The target is glutathione peroxidase from Oligoflexus, and the chain shown may be one domain of it.

Target sequence: MKNLVLALTLMLSSASGLSSEKFHALKYTSIQGKEQSLSAWQGKVLLVVNTASECGYTSQYEGLEKLHKKYQAKGFTVIGFPSPSFDQELKTDKEVAEFCKLRYGVTFPLAKRVSVKGKDIDPVFDYLTRNAPEKGAVKWNFEKFLVDRKGRVVGRYPSSVKPEELATAIEKQLQ
Starting nanobody (the binder): QVQLQESGGGLVQPGGSLRLSCAASGTILSRGILGWYRQAPGKERELVASITSDGFTIYAESVEGRFTISRDNVKNTLYLQMNSLKPEDTAMYYCRDLKRGSWGQGTQVTVSS

The two are predicted to dock like this:
């Protein structure tokens, strides 16, 4: 038998490892201006959400904070990505951070303001929208992407799905 | 073009009161998140208070209970009622439209005996 069997085995291994490494190799800049690697959350379940401060869904920050606190000890984190892409975000990162803390008591990580669609799309959102079960551009504020412990995008939820509705899906990934 | 003009600053004794006004032209204040900021000499501008389009108010810890932000949609004017003033409240006070990023020119508040 030729070395073809060995090559086939390596391809199967590579496909799984590459998917996990690609997501966790991505970086974002925190709202405090610090570069962060998604590798810091390897082995954790993530809910990644594009957010805004002047949106009809902005009250969802409350439910997101509750999910974060409820499941954080079990290996879950919410990560918010504030975005001006839909013209409903504040002008500066400092103002967004102050608003989230003072209005909603947000303790989960926030990125700096980034684009979540179009030519200048942030690399994290480019990855999420290409690898989610339902592919395609983010359509509005407060879309949610559920990422499993291996970095696979296992769920995508539109703006109208409240954070409270995600508990069962999160618990399934934490098992 | 959006223009914001603050007024109502001045010299006041500790424990006194002032009411700041911010008149706007070229925009409708009722549609945005608006704020008052202040800058003491040698310091960065800091948030004092803000008000959302639905009327929710946010205050810096240092002024909570002493200052009141409000908005008059008919006059298109933002207000800051400043009570129980302290020397550490001495600063240039600025009105800001947080969504558009616009600033007023500022009004000086000086609290000294």
């Amino acid at each position: 038998m030729k070395n073809l069997v060995l090559a086939l085995t390596l391809m199967l291994s590579s496909a799984s490892g590459l998917s996990s490494e690609k997501f966790h190799a991505l970086k974002y800049t925190s709202i405090q201006g610090k570069e962060q690697s998604l590798s810091a959350w390897q082995g954790k379940v993530l809910l990644v959400v594009n957010t805004a401060s002047e949106c009809g869904y902005t009250s969802q920050y409350e439910g997101l904070e509750k999910l974060h606190k409820k499941y954080q000890a079990k290996g879950f984190t919410v990560i918010g990505f504030p975005s001006p892409s839909f013209d409903q975000e504040l002008k500066t990162d400092k103002e967004v951070a102050e608003f989230c803390k003072l209005r909603y008591g947000v303790t989960f990580p926030l990125a700096k303001r980034v684009s979540v669609k179009g030519k200048d799309i942030d690399p994290v959102f480019d990855y999420l929208t290409r690898n989610a079960p339902e592919k395609g551009a983010v359509k509005w504020n407060f879309e949610k992407f559920l990422v499993d412990r291996k970095g696979r995008v296992v769920g995508r939820y539109p703006s109208s799905v409240k954070p409270e509705e995600l508990a069962t899906a999160i618990e399934k990934q934490l098992q | 073009q959006v223009q914001l003009q603050e007024s109502g600053g001045g010299l006041v004794q500790p424990g006194g009161s002032l009411r700041l006004s911010c008149a706007a032209s070229g925009t409708i204040l009722s549609r945005g998140i608006l704020g008052w900021y202040r800058q003491a000499p040698g310091k960065e501008r800091e948030l004092v208070a803000s008000i959302t389009s639905d009327g929710f108010t946010i205050y810096a810890e240092s002024v909570e209970g002493r200052f009141t932000i409000s908005r008059d949609n008919v006059k298109n004017t933002l207000y800051l009622q400043m009570n129980s003033l302290k020397p550490e409240d001495t600063a240039m006070y600025y009105c800001r439209d947080l969504k558009r990023g616009s600033w007023g020119q500022g009004t000086q508040v000086t609290v000294s005996s």

Every structure here, and every statement about stronger or weaker binding, is computed; none of it has been measured.

**Problem.** Had the designers chosen L98Y, in the binder's CDR3 loop, would the binder have held onto the target more firmly?

**Solution.** No, the variant is predicted to hold less firmly, so the template, which here is the starting design, stays as it is. In the template, Leu98 packs against Leu90 and Glu95 of the target, and its backbone hydrogen-bonds with the backbone of the target's Lys91. With Tyr98 the model finds no placement it trusts, so no new contacts can be read. Tyrosine's large ring may simply be too big for the space leucine fills.

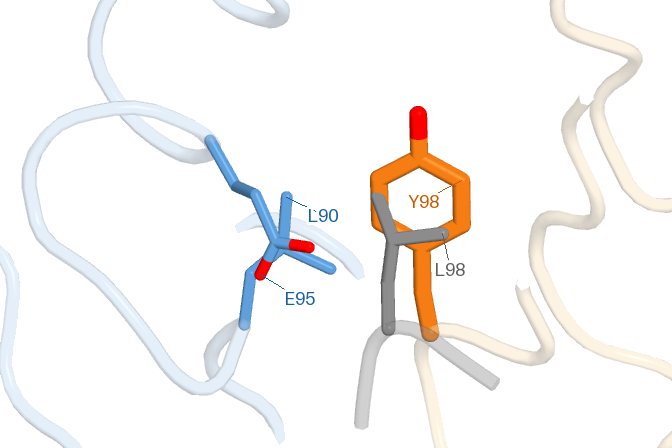
Close-up of L98Y, with the old side chain in gray, the new one in orange and the target's Leu90 and Glu95 in blue. Only one of the repeated predictions is pictured each time, with dashes for its possible hydrogen bonds; the description keeps to bonds found in a majority of the models.

**Problem.** Does F56N, in the binder's CDR2 loop, reduce binding to the target?

**Solution.** Yes, it is predicted to reduce it, and the template keeps Phe56. That phenylalanine lies against Arg103, on a helix of the target. The mutation leaves the model unsure how the two proteins sit together. Asparagine is small and has no aromatic ring, so it probably cannot cover the long arginine side chain as phenylalanine does.

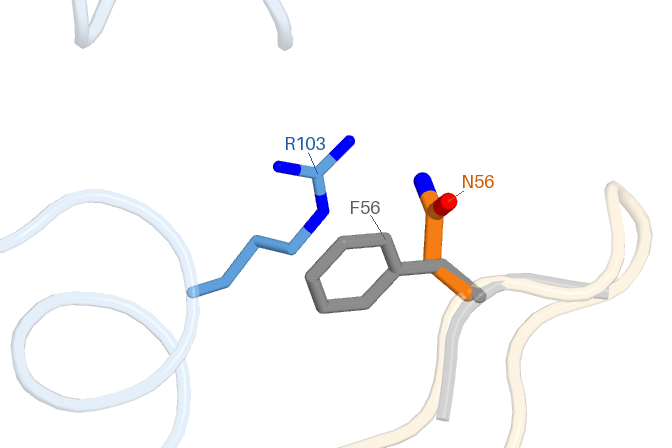
Close-up of F56N, laid onto the earlier design's pose, with the target's Arg103.

**Problem.** Is predicted binding lost with G101Q, near the end of the binder's CDR3?

**Solution.** Yes, predicted binding declines, and the template is unchanged. Gly101 does little at the interface itself, only grazing the target's Lys91. The variant has no reliable predicted pose, so what Gln101 would touch is unknown. A likely reason is bulk: glycine has no side chain, and glutamine puts a long one where the loop had none.

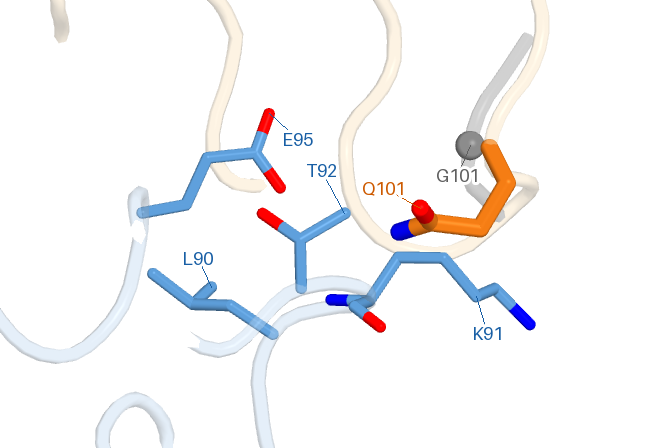
Close-up of G101Q, laid onto the earlier design's pose, with the target's Leu90, Lys91, Thr92 and Glu95.

**Problem.** Had the designers chosen F56V, back in CDR2, would the binder have held onto the target more firmly?

**Solution.** No, less firmly, according to the prediction, and Phe56 stays in the template. Valine is hydrophobic, as phenylalanine is, yet the model cannot place this variant with confidence either. The phenylalanine it replaces rests on the target's Arg103. Valine is much smaller and lacks the flat ring, which suggests that being hydrophobic is not enough to replace phenylalanine here.

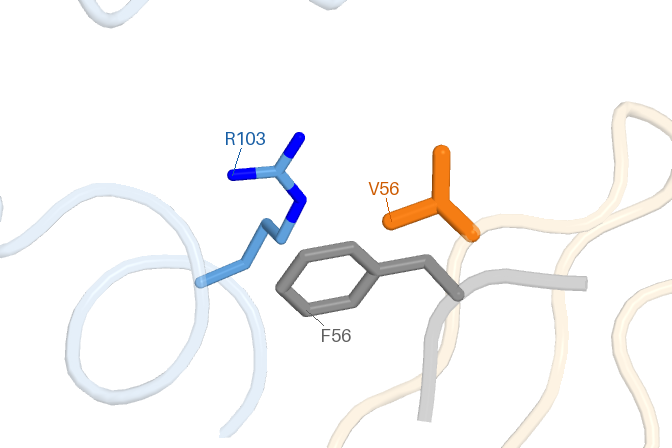
Close-up of F56V with the target's Arg103.

**Problem.** Does R31N, in the binder's CDR1 loop, reduce binding to the target?

**Solution.** Yes, a reduction is predicted, and the template keeps Arg31. The contacts do not explain why. Arg31 makes no lasting contact with the target in the template, and the variant's pose is too uncertain to show what Asn31 does. The mutation removes a positive charge and shortens the side chain, but nothing here shows which change matters, or whether either does.

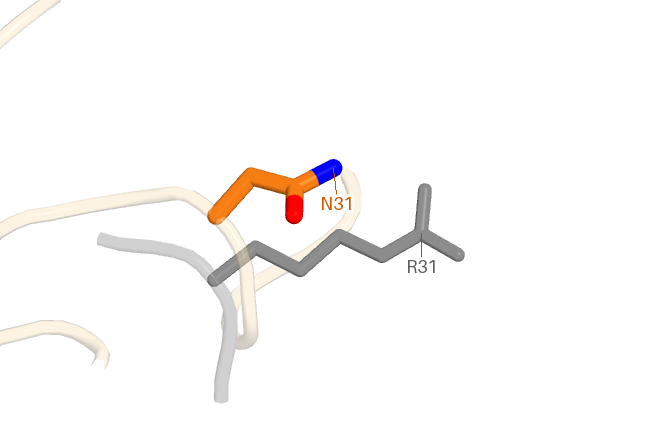
Close-up of R31N, where no target residue is close enough to be drawn.

**Problem.** Is predicted binding lost with R100Y, in the binder's CDR3?

**Solution.** No, it is preserved: the variant is predicted to bind about as well as the template, which is carried on unchanged. Arg100 only skims the target's Lys91, and Tyr100 does the same. Some neighboring contacts do disappear from the model: the hydrogen bond from the binder's Tyr37 to the target's Glu95, the packing of Arg96 on that same glutamate, and the backbone pairing of Leu98 with Lys91. Since the side chain at 100 points to no strong partner, its identity probably matters little, though the contacts do not show what offsets those losses.

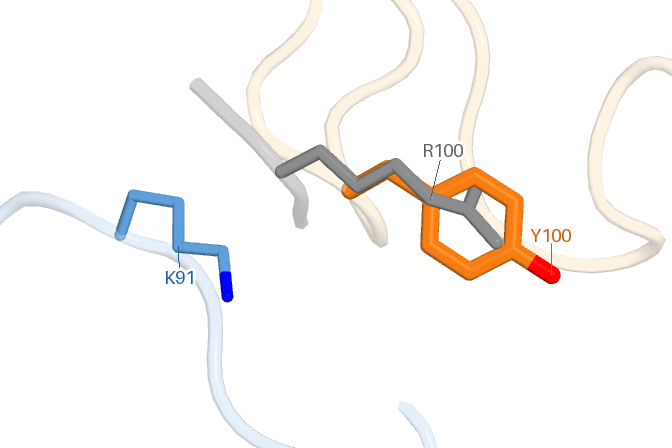
Close-up of R100Y with the target's Lys91.

**Problem.** Had the designers chosen L98N, in CDR3, would the binder have held onto the target more firmly?

**Solution.** No, the hold is predicted to be weaker, and Leu98 remains in the template. Leucine packs on the target's Leu90 and Glu95 while its backbone bonds to that of Lys91. The model offers no dependable pose for Asn98. Asparagine is polar, so it is probably a poor partner for the hydrophobic side chain of Leu90.

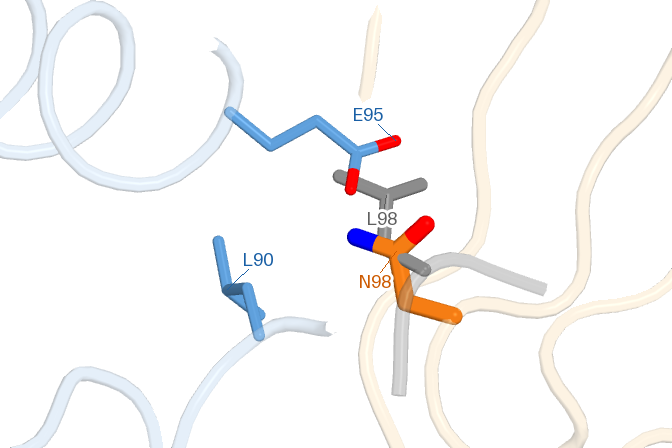
Close-up of L98N, laid onto the earlier design's pose, with the target's Leu90 and Glu95.

**Problem.** Does L98P, at the same CDR3 position, reduce binding to the target?

**Solution.** Yes, the prediction is for weaker binding, and the template does not change. The residue replaced is again the leucine that touches the target's Leu90 and Glau95 and pairs through its backbone with Lys91. The variant's pose is not resolved with any confidence. Proline's ring stiffens the backbone, which may not suit a loop position that bonds to the target through its backbone.

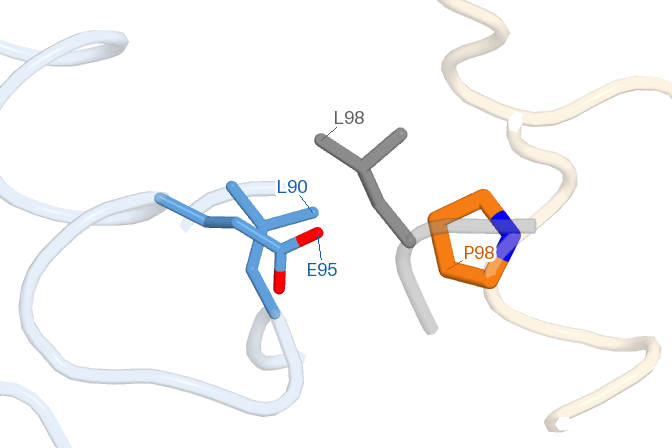
Close-up of L98P with the target's Leu90 and Glu95.

**Problem.** Is predicted binding lost with I33M, in the binder's CDR1?

**Solution.** No, it is gained, and by a large predicted margin; Met33 enters the template. Ile33 hydrogen-bonds through its backbone to the target's Glu54 and packs on Glu54, Leu90 and Phe99. Met33 keeps the backbone bond and the packing on Leu90 and Phe99, but no longer packs on Glu54, and the binder's Lys99 loses its packing there too. Methionine's long, flexible, hydrophobic side chain may suit Leu90 and Phe99 better. Even so, the list of contacts gets shorter, so it does not account for the size of the gain.

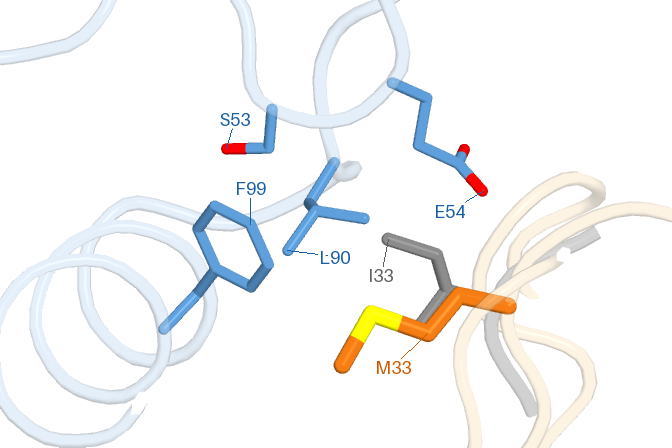
Close-up of I33M with the target's Ser53, Glu54, Leu90 and Phe99.

**Problem.** Had the designers chosen R96I, in CDR3, would the binder, now carrying Met33, have held onto the target more firmly?

**Solution.** No, far less firmly, by prediction, and the template keeps Arg96. This arginine forms a salt bridge, a pairing of opposite charges, with Glu95 on the target's helix. With Ile96 the model no longer commits to a pose. Isoleucine carries no charge and cannot form that pair, which probably leaves Glu95 without its partner.

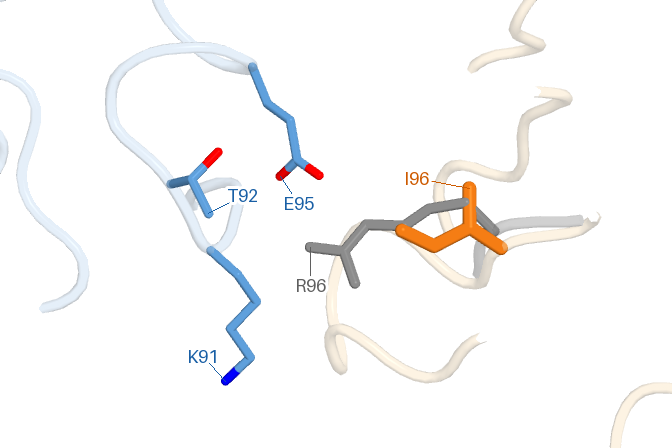
Close-up of R96I with the target's Lys91, Thr92 and Glu95.

**Problem.** Does T52D, in the binder's CDR2, reduce binding to the target?

**Solution.** Yes, a large drop is predicted, and Thr52 stays in the template. Thr52 makes only slight contact with the target's Phe99, and the variant's pose is too doubtful to show any contact for Asp52. The mutation brings a negative charge close to a hydrophobic aromatic ring, a plausible reason for so large an effect at so light a contact.

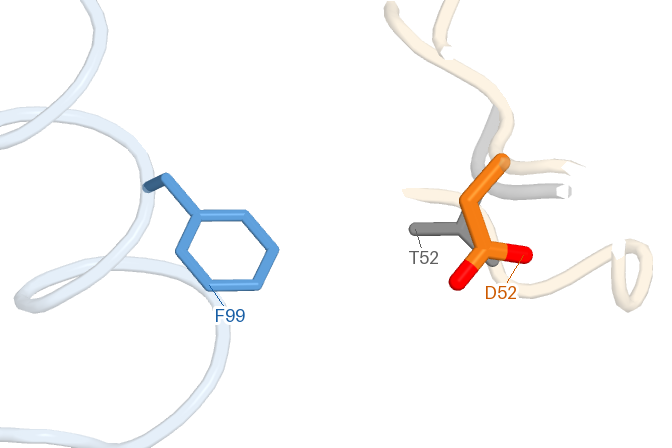
Close-up of T52D, laid onto the earlier design's pose, with the target's Phe99.

**Problem.** Is predicted binding lost with R96T, in CDR3?

**Solution.** Yes, predicted binding declines sharply, and Arg96 is kept in the template. The residue at stake is the one in the salt bridge with the target's Glu95. Threonine is polar where isoleucine is not, but the model is just as unable to settle on a pose. What the two replacements share is the lack of a positive charge, so charge is the likelier need here.

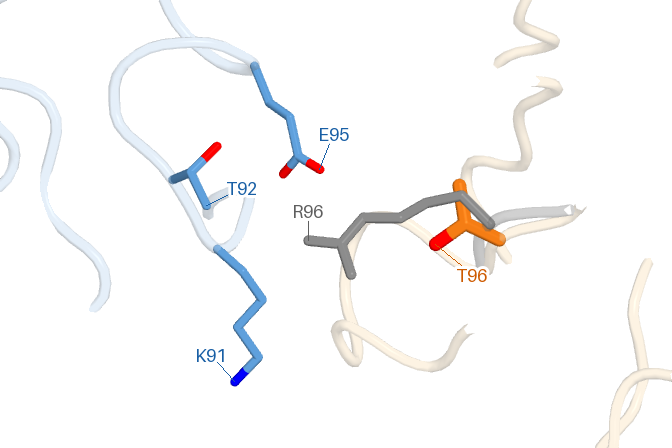
Close-up of R96T with the target's Lys91, Thr92 and Glu95.

**Problem.** Had the designers chosen L98I, in CDR3, would the binder have held onto the target more firmly?

**Solution.** No, it is expected to hold far less firmly, and the template retains Leu98. Leucine packs on the target's Leu90 and Glu95; for Ile98 there is no trustworthy pose to compare. The two side chains have the same atoms and are equally uncharged, so the difference must lie in shape: isoleucine branches closer to the backbone, which may spoil the fit.

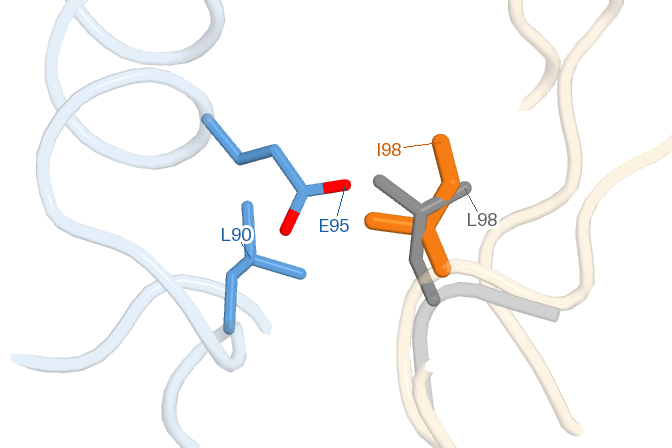
Close-up of L98I with the target's Leu90 and Glu95.

**Problem.** Does T52S, in CDR2, reduce binding to the target?

**Solution.** Yes, it is predicted to reduce it, and the template still has Thr52. The light touch of Thr52 on the target's Phe99 is gone, and Ser52 has no lasting contact with the target. Serine keeps the hydroxyl group but lacks threonine's methyl, so that small hydrophobic group may be what matters beside the ring.

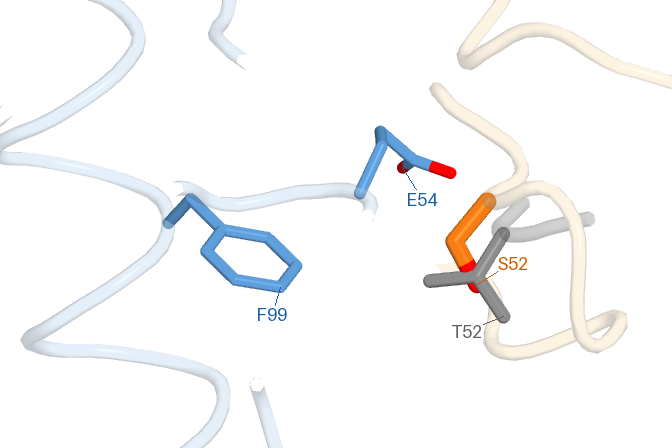
Close-up of T52S with the target's Glu54 and Phe99.

**Problem.** Is predicted binding lost with L98K, in CDR3?

**Solution.** No, it is gained: the variant is predicted to bind better, and Lys98 joins Met33 in the template. Leu98 packs on the target's Leu90 and Glu95, whereas Lys98 packs on Glu95 alone. Elsewhere, the binder's Tyr37 gains a hydrogen bond to the target's Glu98. Lysine's positive charge probably suits the acidic Glu95, enough to make up for the lost contact with Leu90.

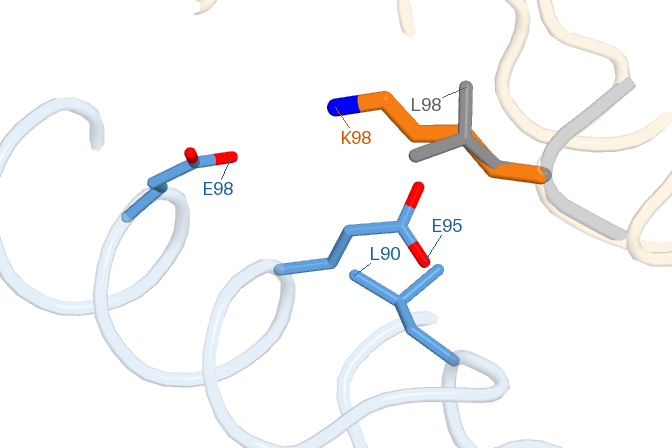
Close-up of L98K with the target's Leu90, Glu95 and Glu98.

**Problem.** Had the designers chosen F56Y, in CDR2, would the binder have held onto the target more firmly?

**Solution.** Yes, more firmly, the model predicts, and Tyr56 enters the template. Both Phe56 and Tyr56 pack on the target's Arg103, so the aromatic ring stays in use. Tyrosine adds a polar hydroxyl, which may sit more comfortably beside a charged arginine, but no new contact appears that would confirm this.

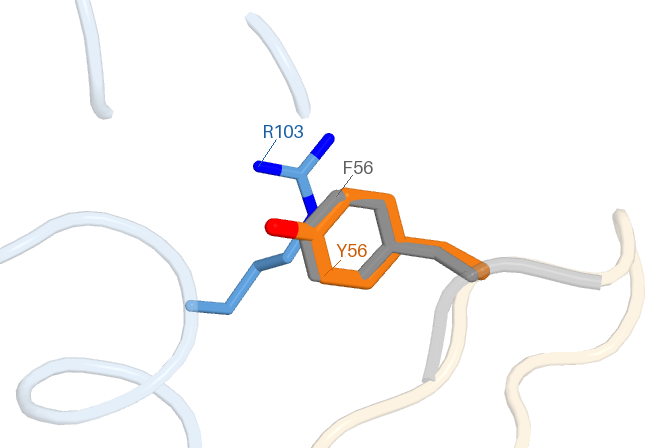
Close-up of F56Y with the target's Arg103.

The best design overall is therefore the starting nanobody with I33M/F56Y/L98K, predicted to bind far better than the start.

Final binder sequence: QVQLQESGGGLVQPGGSLRLSCAASGTILSRGMLGWYRQAPGKERELVASITSDGYTIYAESVEGRFTISRDNVKNTLYLQMNSLKPEDTAMYYCRDKKRGSWGQGTQVTVSS

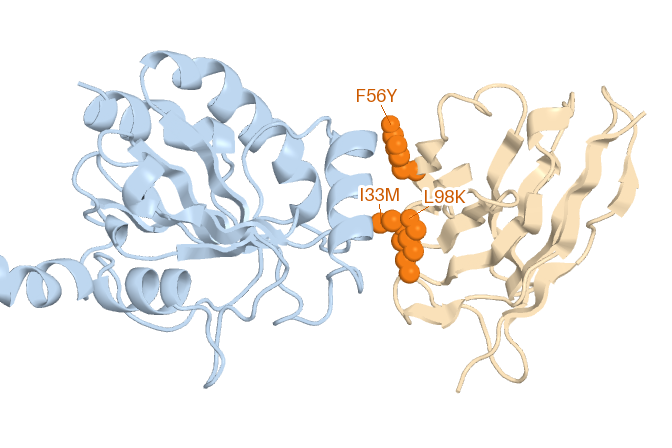
The whole final complex, with the target in pale blue, the binder in pale orange and the side chains that differ from the start as orange spheres.

What does this target want from a binder? The predictions favor a few positions that each meet a particular part of its surface. At 33, a long, flexible hydrophobic side chain facing Leu90 and Phe99 is favored, with methionine well ahead of isoleucine. At 56, an aromatic ring against Arg103 is favored, tyrosine over phenylalanine, while valine and asparagine are best avoided. At 96, the predictions favor keeping arginine for its salt bridge with Glu95, since uncharged isoleucine and threonine both do much worse. At 98, lysine beside Glu95 comes out ahead of leucine; tyrosine, asparagine, proline and isoleucine all fall behind leucine. Threonine at 52 is worth keeping despite its light contact, with aspartate and serine both disfavored. Arg31 and Gly101 also look better left alone, although only one replacement was tried at each and the contacts say little about why. Position 100 seems more forgiving, as arginine and tyrosine come out about equal there.